The target is the tRNA intron endonuclease catalytic domain-containing protein from Ignisphaera aggregans.

Target sequence: MSNAIVKYINGKAYAIHVPQSIIEKYGLIEGKEVPLPILFHLVYTCKAELYNEKGDRMSFEDLVKSVEDADIFSAFVVLHDLTKRGKKVSIGENNNELLLIDEKTKVYVLDEDSYISAEDLYMLVDKAIKQENRLIIAVVDVNGEITYYEVNKMDFPKIERR

Starting binder, a 74-residue minibinder: MSDDDIRFLGPDDEPVDDVQLPADSDEITIARRRPDGGVDVLYLRKPVDEVRREGVVAPSVRDFVDMLARGEVQ

Here is the predicted structure of the unmutated complex.
């Protein structure tokens, strides 16, 4: 079984060669950008070979040192934890939005010290309901520990007063 | 009926634009008043079959990932 081959240029990763099994599992496309949380996973699990602009092989440690965006780390930590729990996990519309394959479940990643607008939170919930997806919010604390919340919505009518 | 107002999450029952979700809580309740006078409530609860992972305490998420890279944790 061959590994994916990925080139790392100016903080971005591009798929050079992608075996069919990785295409089917992660949706990578040769010549296209690879989402960094998936790249972290593939390099950490030895399913991708990563090369810098000079053509030198990069280790997972080299990759981690090259990334400054904390959101990438939080998304990867959640991806890593879910994979250890036996889940099949892909990236959704954004790097902080994970999909549990075959479970109709969306996992939204949020740092404990981050804020989400009330409007955005309700929009996430309403979107998940329309898509018939279970919504989980994964809160990553400052120590890298994860709390998972399943989100349920209830609507209450106006209380009439007499 | 002085106590029939609907409460919102936030200090002093005031509406808030942004929320910060605490880690390691058993349940979080968020409520929002609709224009028609009703209320939309979100219940955030740990999944029934989920167990919070107790792992190595790291000073930051980056440090945890660095520890993974060095093989110090799994």
């Amino acid at each position: 079984m061959s590994n994916a081959i990925v080139k790392y240029i100016n903080g971005k990763a591009y798929a050079i060669h992608v075996p069919q099994s990785i295409i089917e599992k992660y949706g990578l496309i040769e010549g296209k950008e690879v989402p960094l949380p998936i790249l972290f996973h593939l390099v950490y699990t030895c399913k991708a070979e990563l090369y810098n602009e000079k053509g030198d092989r990069m280790s997972f440690e080299d990759l981690v040192k090259s990334v400054e965006d904390a959101d990438i780390f939080s998304a990867f930590v959640v991806l890593h934890d879910l994979t250890k729990r036996g889940k099949k996990v892909s990236i959704g519309e954004n790097n902080n939005e994970l999909l549990l394959i075959d479970e109709k479940t969306k996992v939204y990643v949020l740092d404990e010290d981050s804020y989400i607008s009330a409007e955005d939170l309700y929009m996430l919930v309403d979107k998940a309901i329309k898509q018939e997806n279970r919504l989980i919010i994964a809160v990553v604390d400052v120590n890298g520990e994860i709390t998972y919340y399943e989100v349920n919505k209830m609507d209450f009518p106006k209380i009439e007063r007499r | 009926m002085s106590d029939d107002d609907i409460r919102f999450l936030g200090p002093d029952d005031e509406p808030v634009d942004d929320v910060q979700l605490p880690a390691d809580s058993d349940e979080i309740t968020i409520a929002r008043r609709r224009p028609d006078g009703g209320v939309d409530v979100l219940y955030l609860r740990k999944p029934v079959d989920e167990v919070r992972r107790e792992g190595v305490v790291a000073p930051s998420v980056r440090d945890f990932v660095d520890m993974l890279a060095r093989g110090e944790v799994q």

All structures and binding outcomes described here were computed by a predictive model; none was measured in an experiment.

The first variant joined Asp24Arg + Glu50Asp, both in binder loops, and was compared with the starting design as the incumbent. Computed binding went down, so the incumbent stayed. Asp24 had made a backbone hydrogen bond to the target's Thr147. Arg24 instead formed a salt bridge with the target's Asp141, while the binder's Ala23 took up a backbone bond to Thr147. Position 50 made only light contact before and after. Elsewhere, binder residues Val19, Ser25 and Ile30 lost their packing against the target's Ile116, Tyr149 and Tyr122. The new salt bridge was sensible charge pairing, but it may not have repaid those losses.

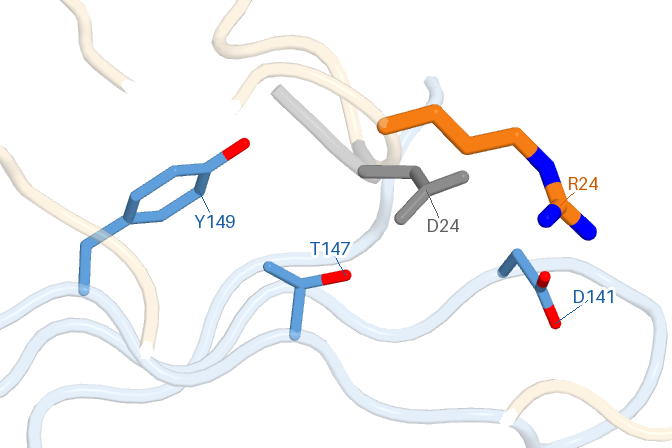
Close-up of Asp24Arg, with the old side chain in gray, the new one in orange and the target's Asp141, Thr147 and Tyr149 in blue. Here and below, any dashes link polar atoms that lie close in one sampled model; the description keeps to bonds found in a majority of the models.

The next variant carried Asp4Tyr + Ala58Leu, and its predicted binding was about the same as the incumbent's, which was kept. Position 4, in the loop near the binder's start, had no lasting contact with the target either way. Position 58 lies in the loop leading into the binder's helix 1. Ala58 had only grazed the target's Val142 and Asn143, whereas Leu58 settled against the target's Tyr44 and His80. The binder's Arg62 meanwhile lost its packing against the target's Phe73 and its side-chain bond to the backbone of Val67. The extra nonpolar contact was probably offset by these losses.

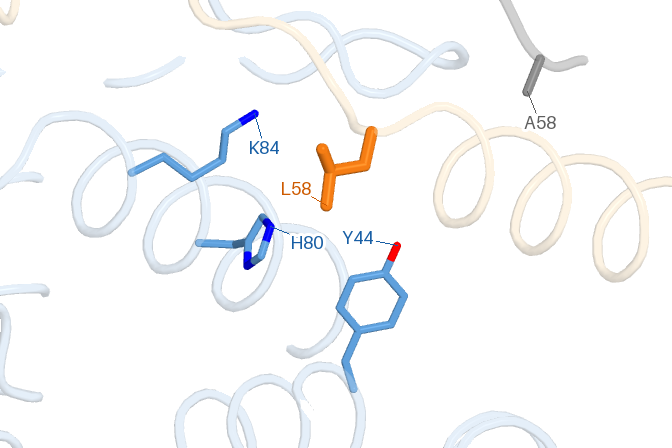
Close-up of Ala58Leu, with the old binder laid onto the new pose and the target's Tyr44, His80 and Lys84 drawn.

Val16Glu + Arg53Pro came next, and the variant was predicted to bind more weakly than the incumbent, which remained in place. Val16, on the binder's strand 2, had lightly touched the target's Ala118. Arg53, in a loop, had lain close to the target's Asp81, Arg85 and Glu145. Neither replacement was placed reliably by the model, so their new contacts could not be read. One likely cost was the loss of Arg53's positive charge beside two acidic target residues, although the separate effects of the mutations were not resolved.

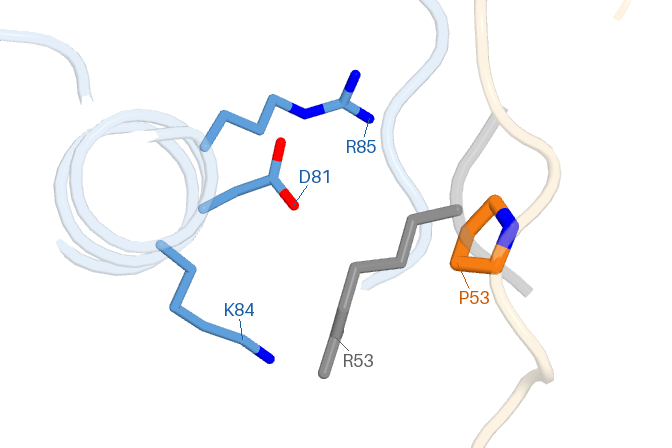
Close-up of Arg53Pro, with the target's Asp81, Lys84 and Arg85 drawn.

In the variant with Val39Phe + Pro47Ala, computed binding hardly moved, and the incumbent was retained. Position 39, on the binder's strand 4, kept its backbone-to-backbone hydrogen bond with the target's Phe156. In the following loop, Ala47 still rested on the target's Tyr148, as Pro47 had, and added a backbone-to-backbone bond with it. The binder's Arg62 again lost contacts with the target's Phe73 and Val67. The near-even result fits the survival of the main contacts at both mutated positions.

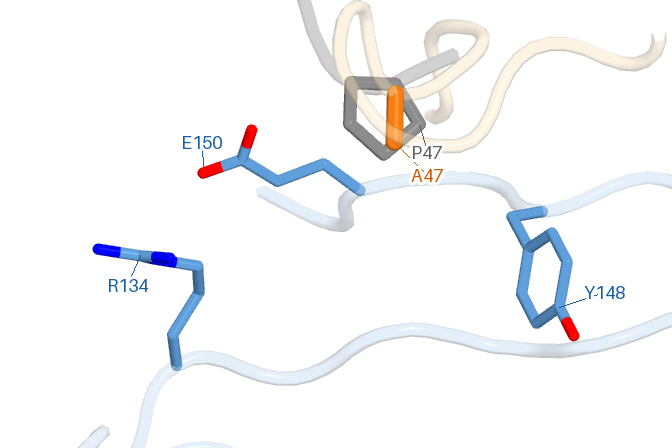
Close-up of Pro47Ala, with the target's Arg134, Tyr148 and Glu150 drawn.

Two strand 4 mutations, Asp40Phe + Tyr43Ser, made up the next variant. It was expected to bind more weakly than the incumbent and was set aside. Asp40 had made a backbone hydrogen bond to the target's Tyr122 and lain against Tyr122 and Lys153, with the like-charged Asp155 also near. Tyr43 had paired through its backbone with the target's Asn152 and packed against Met154. The model gave no trustworthy placement for Phe40 or Ser43. Losing a negative charge beside Lys153 and an aromatic ring beside Met154 may both have hurt.

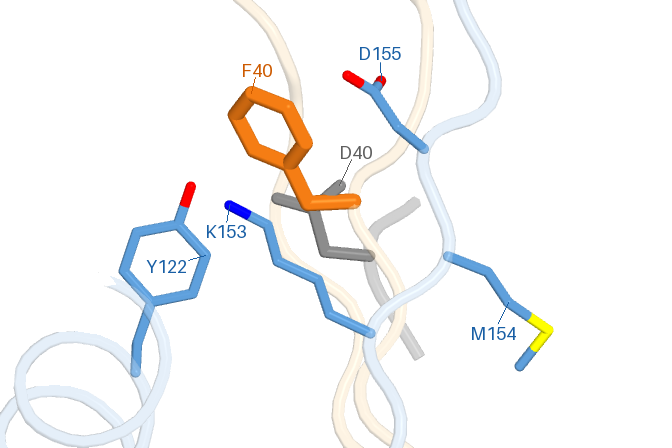
Close-up of Asp40Phe, with the target's Tyr122, Lys153, Met154 and Asp155 drawn.

Asp5Glu + Leu42Phe followed, and again computed binding fell below the incumbent's, leaving it unchanged. Position 5, in an early loop, had no lasting target contact in either form. Leu42, on strand 4, had nestled among the target's Leu121, Tyr122, Val125 and Lys153; Phe42 kept all of these except Leu121. The binder's Leu21 also lost its contact with the target's Ile137. The larger, flatter ring may have fitted this nonpolar patch less well than leucine, though the paired design did not prove it.

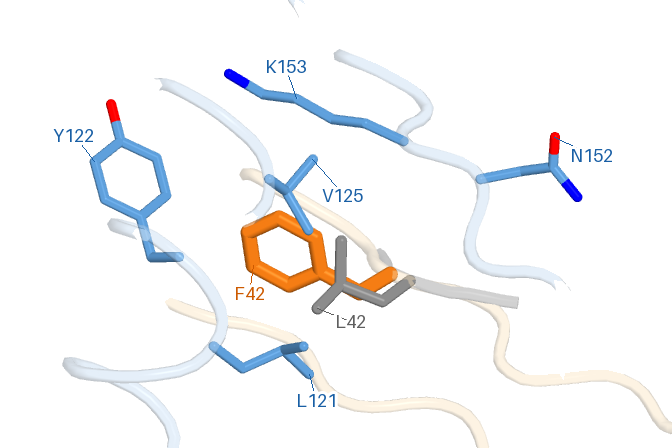
Close-up of Leu42Phe, with the target's Leu121, Tyr122, Val125, Asn152 and Lys153 drawn.

A variant with Asp18Ser + Arg45Thr was also predicted to bind more weakly, and the incumbent held. Asp18, in a binder loop, had packed against the target's Tyr115 and Ser117. Ser18 made only glancing contact with the stretch from Tyr115 to Ala118. On strand 4, Thr45 preserved the backbone-to-backbone bond that Arg45 had made with the target's Glu150. What it could not preserve was the positive charge near that acidic residue, a plausible part of the loss alongside the weakened contact at position 18.

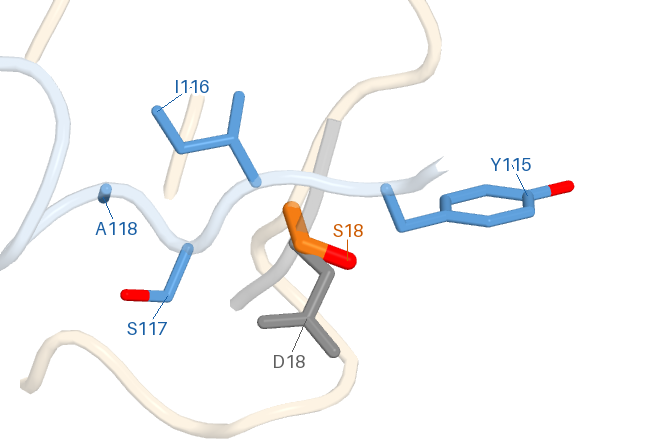
Close-up of Asp18Ser, with the target's Tyr115, Ile116, Ser117 and Ala118 drawn.

Position 45 changed again in Arg45Phe + Val51Ala, and this variant too was modelled as a weaker binder than the incumbent, which was not replaced. Phe45 kept the backbone bond to the target's Glu150 and gained packing against Glu150 and Asn152. Val51, in a loop, had lightly touched the target's Arg85; Ala51 had no lasting contact. The whole pose shifted, which blurs any local explanation. Still, a nonpolar ring against a charged and a polar residue was probably a poor exchange for arginine's positive charge.

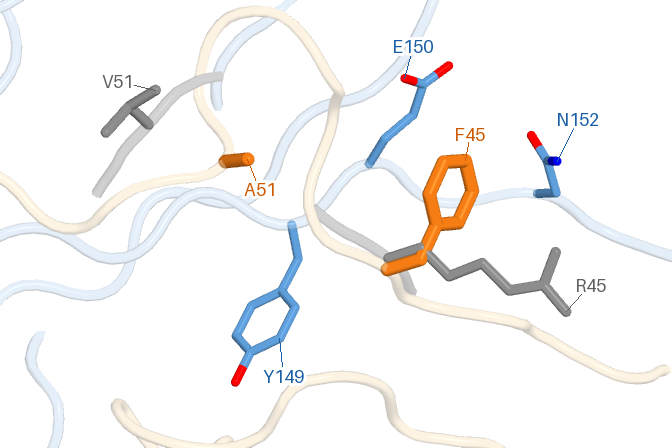
Close-up of Arg45Phe and Val51Ala, with the target's Tyr149, Glu150 and Asn152 drawn.

Gly38Asn + Leu44Glu, both on strand 4, gave a variant whose predicted binding was far weaker, so it was not carried forward. Gly38 had skimmed the target's Phe156, Pro157 and Lys158. Leu44 had packed against the target's Tyr149 and Val151. Neither new residue was positioned with confidence. Placing a charged glutamate where leucine had met largely nonpolar surface is a likely contributor, but Gly38Asn may have added to the damage.

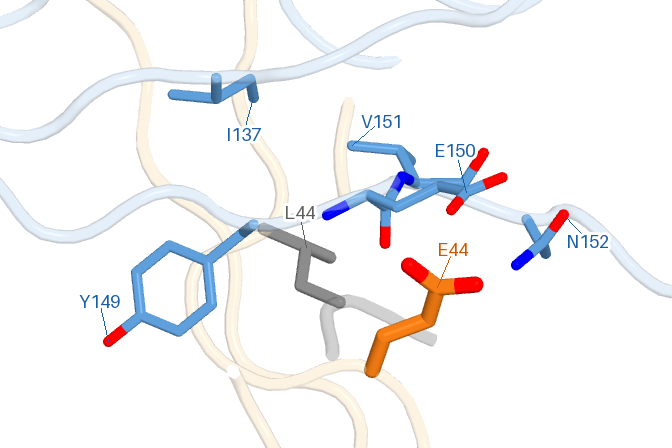
Close-up of Leu44Glu, with the variant laid onto the earlier design's pose and the target's Ile137, Tyr149, Glu150, Val151 and Asn152 drawn.

The variant that paired Ala23Leu + Pro59Ser, both in loops, was predicted to bind far more tightly than the incumbent and took its place. Ala23 had packed against the target's Glu112. Leu23 instead packed against the target's Tyr149 and made a backbone hydrogen bond to it. Ser59 made even slighter contact than Pro59, touching only the target's Val142. Away from the mutations, the binder's Phe8 came to rest on the target's Ala118, Glu119 and Tyr122, while Ser25 lost its packing on Tyr149. Leucine's larger nonpolar side chain probably helped at position 23, although the share owed to each mutation was not separated.

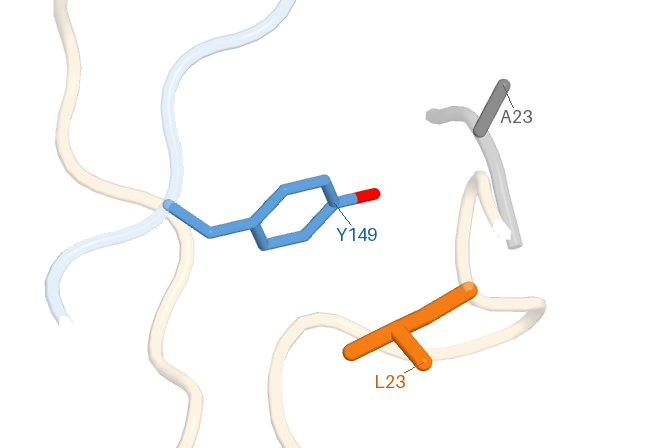
Close-up of Ala23Leu, with the old binder laid onto the new pose and the target's Tyr149 drawn.

On top of those two mutations, the next variant added Asp18Val + Val48Ile. Computed binding rose again, by a plain margin, and this variant became the incumbent. Asp18 had by then packed only against the target's Tyr115; Val18 covered both Tyr115 and Ser117. In another loop, Val48 had lacked a lasting contact, while Ile48 reached the target's Arg85 and Tyr148. The neighboring Pro47 gained the target's Ile136. There were costs, including a salt bridge between the binder's Arg32 and the target's Asp126. The added nonpolar contact at both mutated positions seems to have outweighed them.

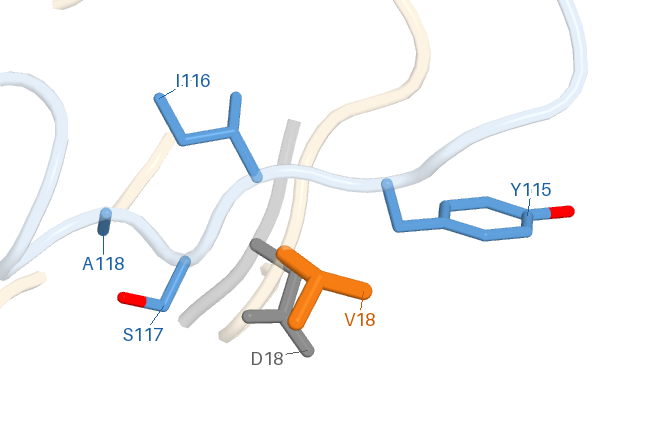
Close-up of Asp18Val, with the target's Tyr115, Ile116, Ser117 and Ala118 drawn.

Against this new incumbent, Arg32Lys + Phe64Gln was predicted to bind much more weakly and was dropped. Lys32, on strand 3, kept both the backbone bond to the target's Tyr122 and the packing against it. Phe64, on helix 1, had packed against the target's Val77, Asn143 and Gly144; Gln64 turned to the target's Tyr44, with a hydrogen bond and some packing. The pose shifted, and the binder's Pro47 and Ile48 lost contacts with the target's Ile136 and Arg85. Exchanging an aromatic ring for a polar side chain beside Val77 was probably harmful, though the arginine change could not be excluded.

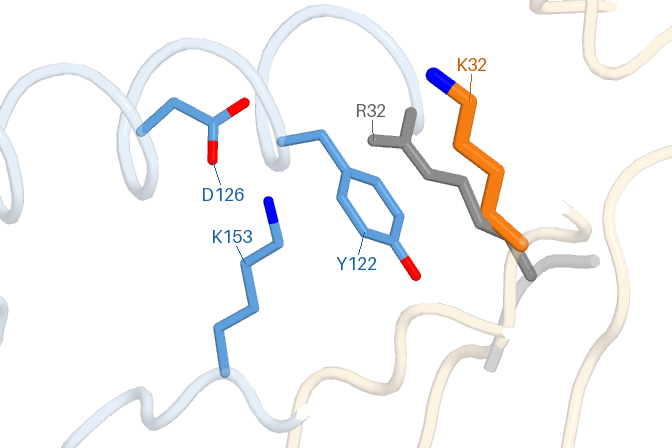
Close-up of Arg32Lys, with the target's Tyr122, Asp126 and Lys153 drawn.

Val51Tyr + Ala58Ser then brought another large drop in computed binding, and the incumbent stayed. In the incumbent, Val51 packed against the target's Asp81 and Ile146 and shared a backbone-to-backbone bond with Ile146. Tyr51 lost all of this, only brushing the target's Glu145. Ser58, by contrast, kept the backbone bond to the target's Asn143 and added a side-chain bond to the backbone of Val142. The gain at position 58 did not rescue the variant; tyrosine was probably too large for the place valine had filled.

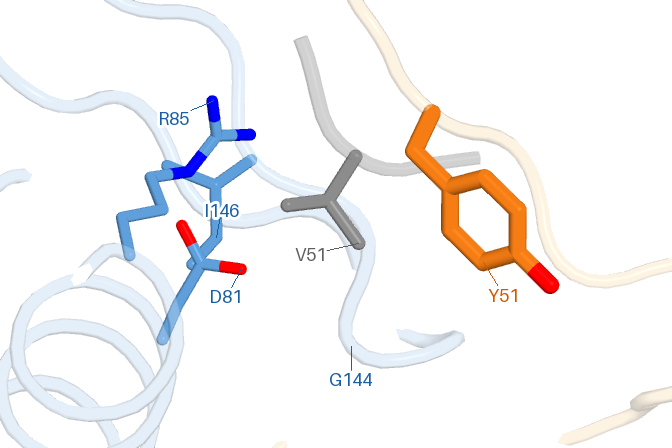
Close-up of Val51Tyr, with the target's Asp81, Arg85, Gly144 and Ile146 drawn.

Pro47Ala returned in the variant Pro47Ala + Ala58Asn, and this time predicted binding was far weaker than the incumbent's, which was kept. Pro47 now packed against four target residues: Ile136, Tyr148, Tyr149 and Glu150. Ala47 held only Tyr148, with a backbone-to-backbone bond to it. Asn58 gained a hydrogen bond to the target's Tyr44 but lost the backbone bond to Asn143. The pose shifted as well, and the binder's Leu21 came away from the target's Leu110 and Ile137. Alanine's smaller surface plausibly cost more here than in the starting design, where proline had packed against Tyr148 alone.

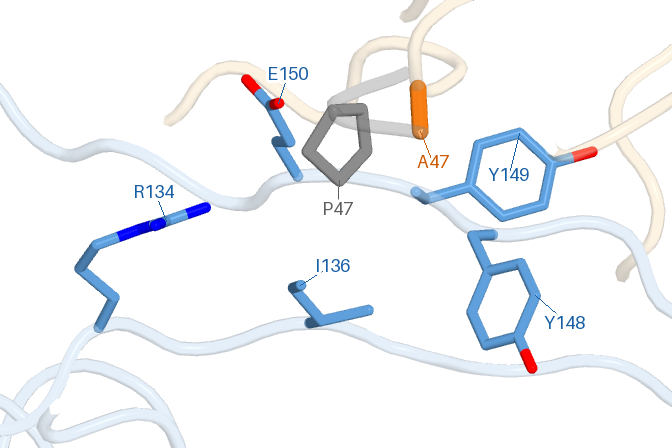
Close-up of Pro47Ala, with the target's Arg134, Ile136, Tyr148, Tyr149 and Glu150 drawn.

Strand 4 was changed at two positions in Asp40Arg + Leu44Thr, and the model again predicted far weaker binding, so the incumbent was unchanged. Asp40 had kept its backbone bond to the target's Tyr122 and its contact with Lys153, and Leu44 its packing against Tyr149 and Val151. Neither Arg40 nor Thr44 received a dependable placement. An arginine near Lys153 would bring like charges together, and threonine offers less nonpolar surface than leucine; either could have contributed.

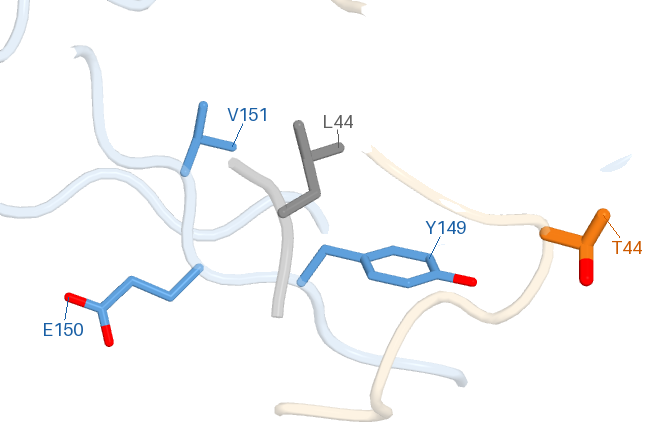
Close-up of Leu44Thr, with the variant laid onto the earlier design's pose and the target's Tyr149, Glu150 and Val151 drawn.

For Val19Ile + Leu21His, both in the binder's loop near residue 20, computed binding went down, and the incumbent was not displaced. Val19 had made a backbone-to-backbone bond with the target's Ile116; Ile19 lost it and packed against the target's Leu121 instead. Leu21 had sat on the target's Leu110, Ile137 and Val139, while His21 held no lasting contact. Nearby backbone bonds from Asp17 and Pro22 to the target's Ala118 and Tyr149 also disappeared. A more polar histidine was probably ill suited to that nonpolar patch.

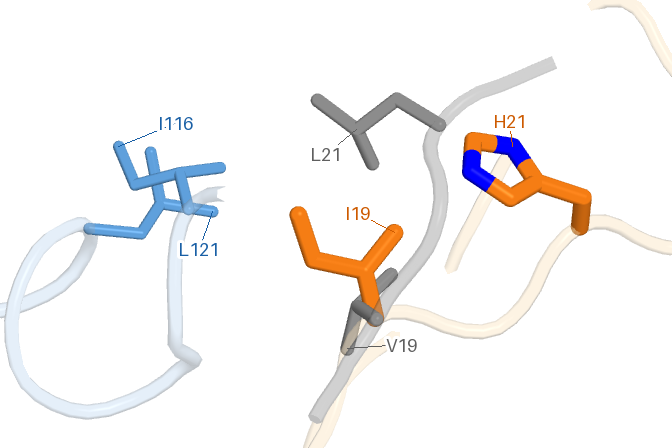
Close-up of Leu21His and Val19Ile, with the old binder laid onto the new pose and the target's Ile116 and Leu121 drawn.

Val51Ile + Val56Ile, two small enlargements in one loop, produced a variant predicted to bind far more weakly than the incumbent, which was retained. Ile51 lost the packing against the target's Asp81 and Ile146 and the backbone bond to Ile146, leaving a faint contact with Glu145. Ile56 likewise lost the backbone bond that Val56 had made to the target's Asn143. The binder's Leu21 and Leu23 lost contacts too. Even one extra carbon may have been too much in this closely fitted loop, but the two positions were not tested apart.

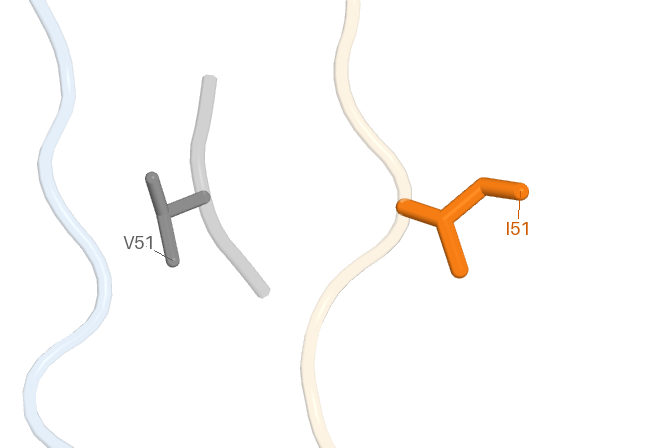
Close-up of Val51Ile, with the old binder laid onto the new pose and no target residue close enough to be drawn.

The best design overall was therefore the incumbent carrying Ala23Leu + Pro59Ser + Asp18Val + Val48Ile, which was predicted to bind far more tightly than the starting design.

Final binder: MSDDDIRFLGPDDEPVDVVQLPLDSDEITIARRRPDGGVDVLYLRKPIDEVRREGVVASSVRDFVDMLARGEVQ

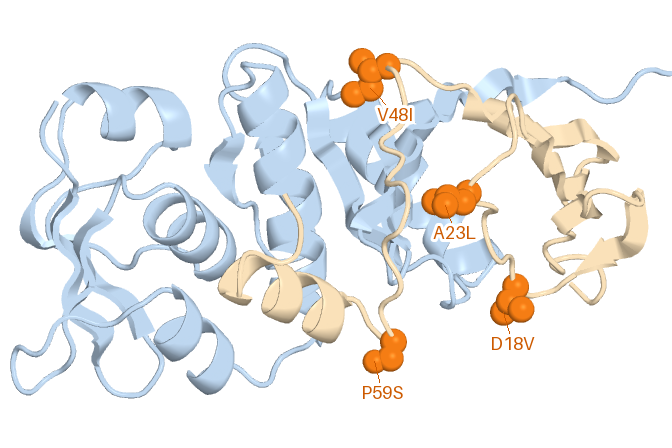
The whole final complex, with the target in pale blue, the binder in pale orange and the side chains that differ from the start shown as orange spheres.

Taken together, the predictions favored a binder that laid strand 4 along the target's stretch from Glu150 to Phe156, using backbone hydrogen bonds, and covered the neighboring nonpolar surface with well-sized side chains. Leucine was favored at binder positions 42 and 44, against the target's Leu121, Tyr122 and Val125 and its Tyr149 and Val151. Leu21 suited Leu110, Ile137 and Val139, and Phe64 suited Val77. The predictions also favored Leu23, Val18 and Ile48, though each arrived with a partner mutation and its own share remained uncertain.

Charge mattered around the edges. Asp40 beside the target's Lys153 was preferred to phenylalanine or arginine, and Arg45 beside Glu150 to threonine or phenylalanine. Arg53 fitted the acidic surroundings of Asp81 and Glu145. The Asp24Arg result cautioned that a new salt bridge need not raise computed binding when other contacts slip.

The loop from binder positions 47 to 58 called for restraint. Val51 was favored over alanine, tyrosine and isoleucine, always in paired tests, and Val56 over isoleucine in its one paired test. Pro47 became more valuable once it reached several target residues. At position 58, leucine was tolerated in the starting design, while serine and asparagine appeared only in much weaker variants whose other mutations may have been to blame. The predictions advised against polar or charged side chains on the nonpolar patches, added bulk at position 51, and changes that cost the loops their backbone bonds to the target.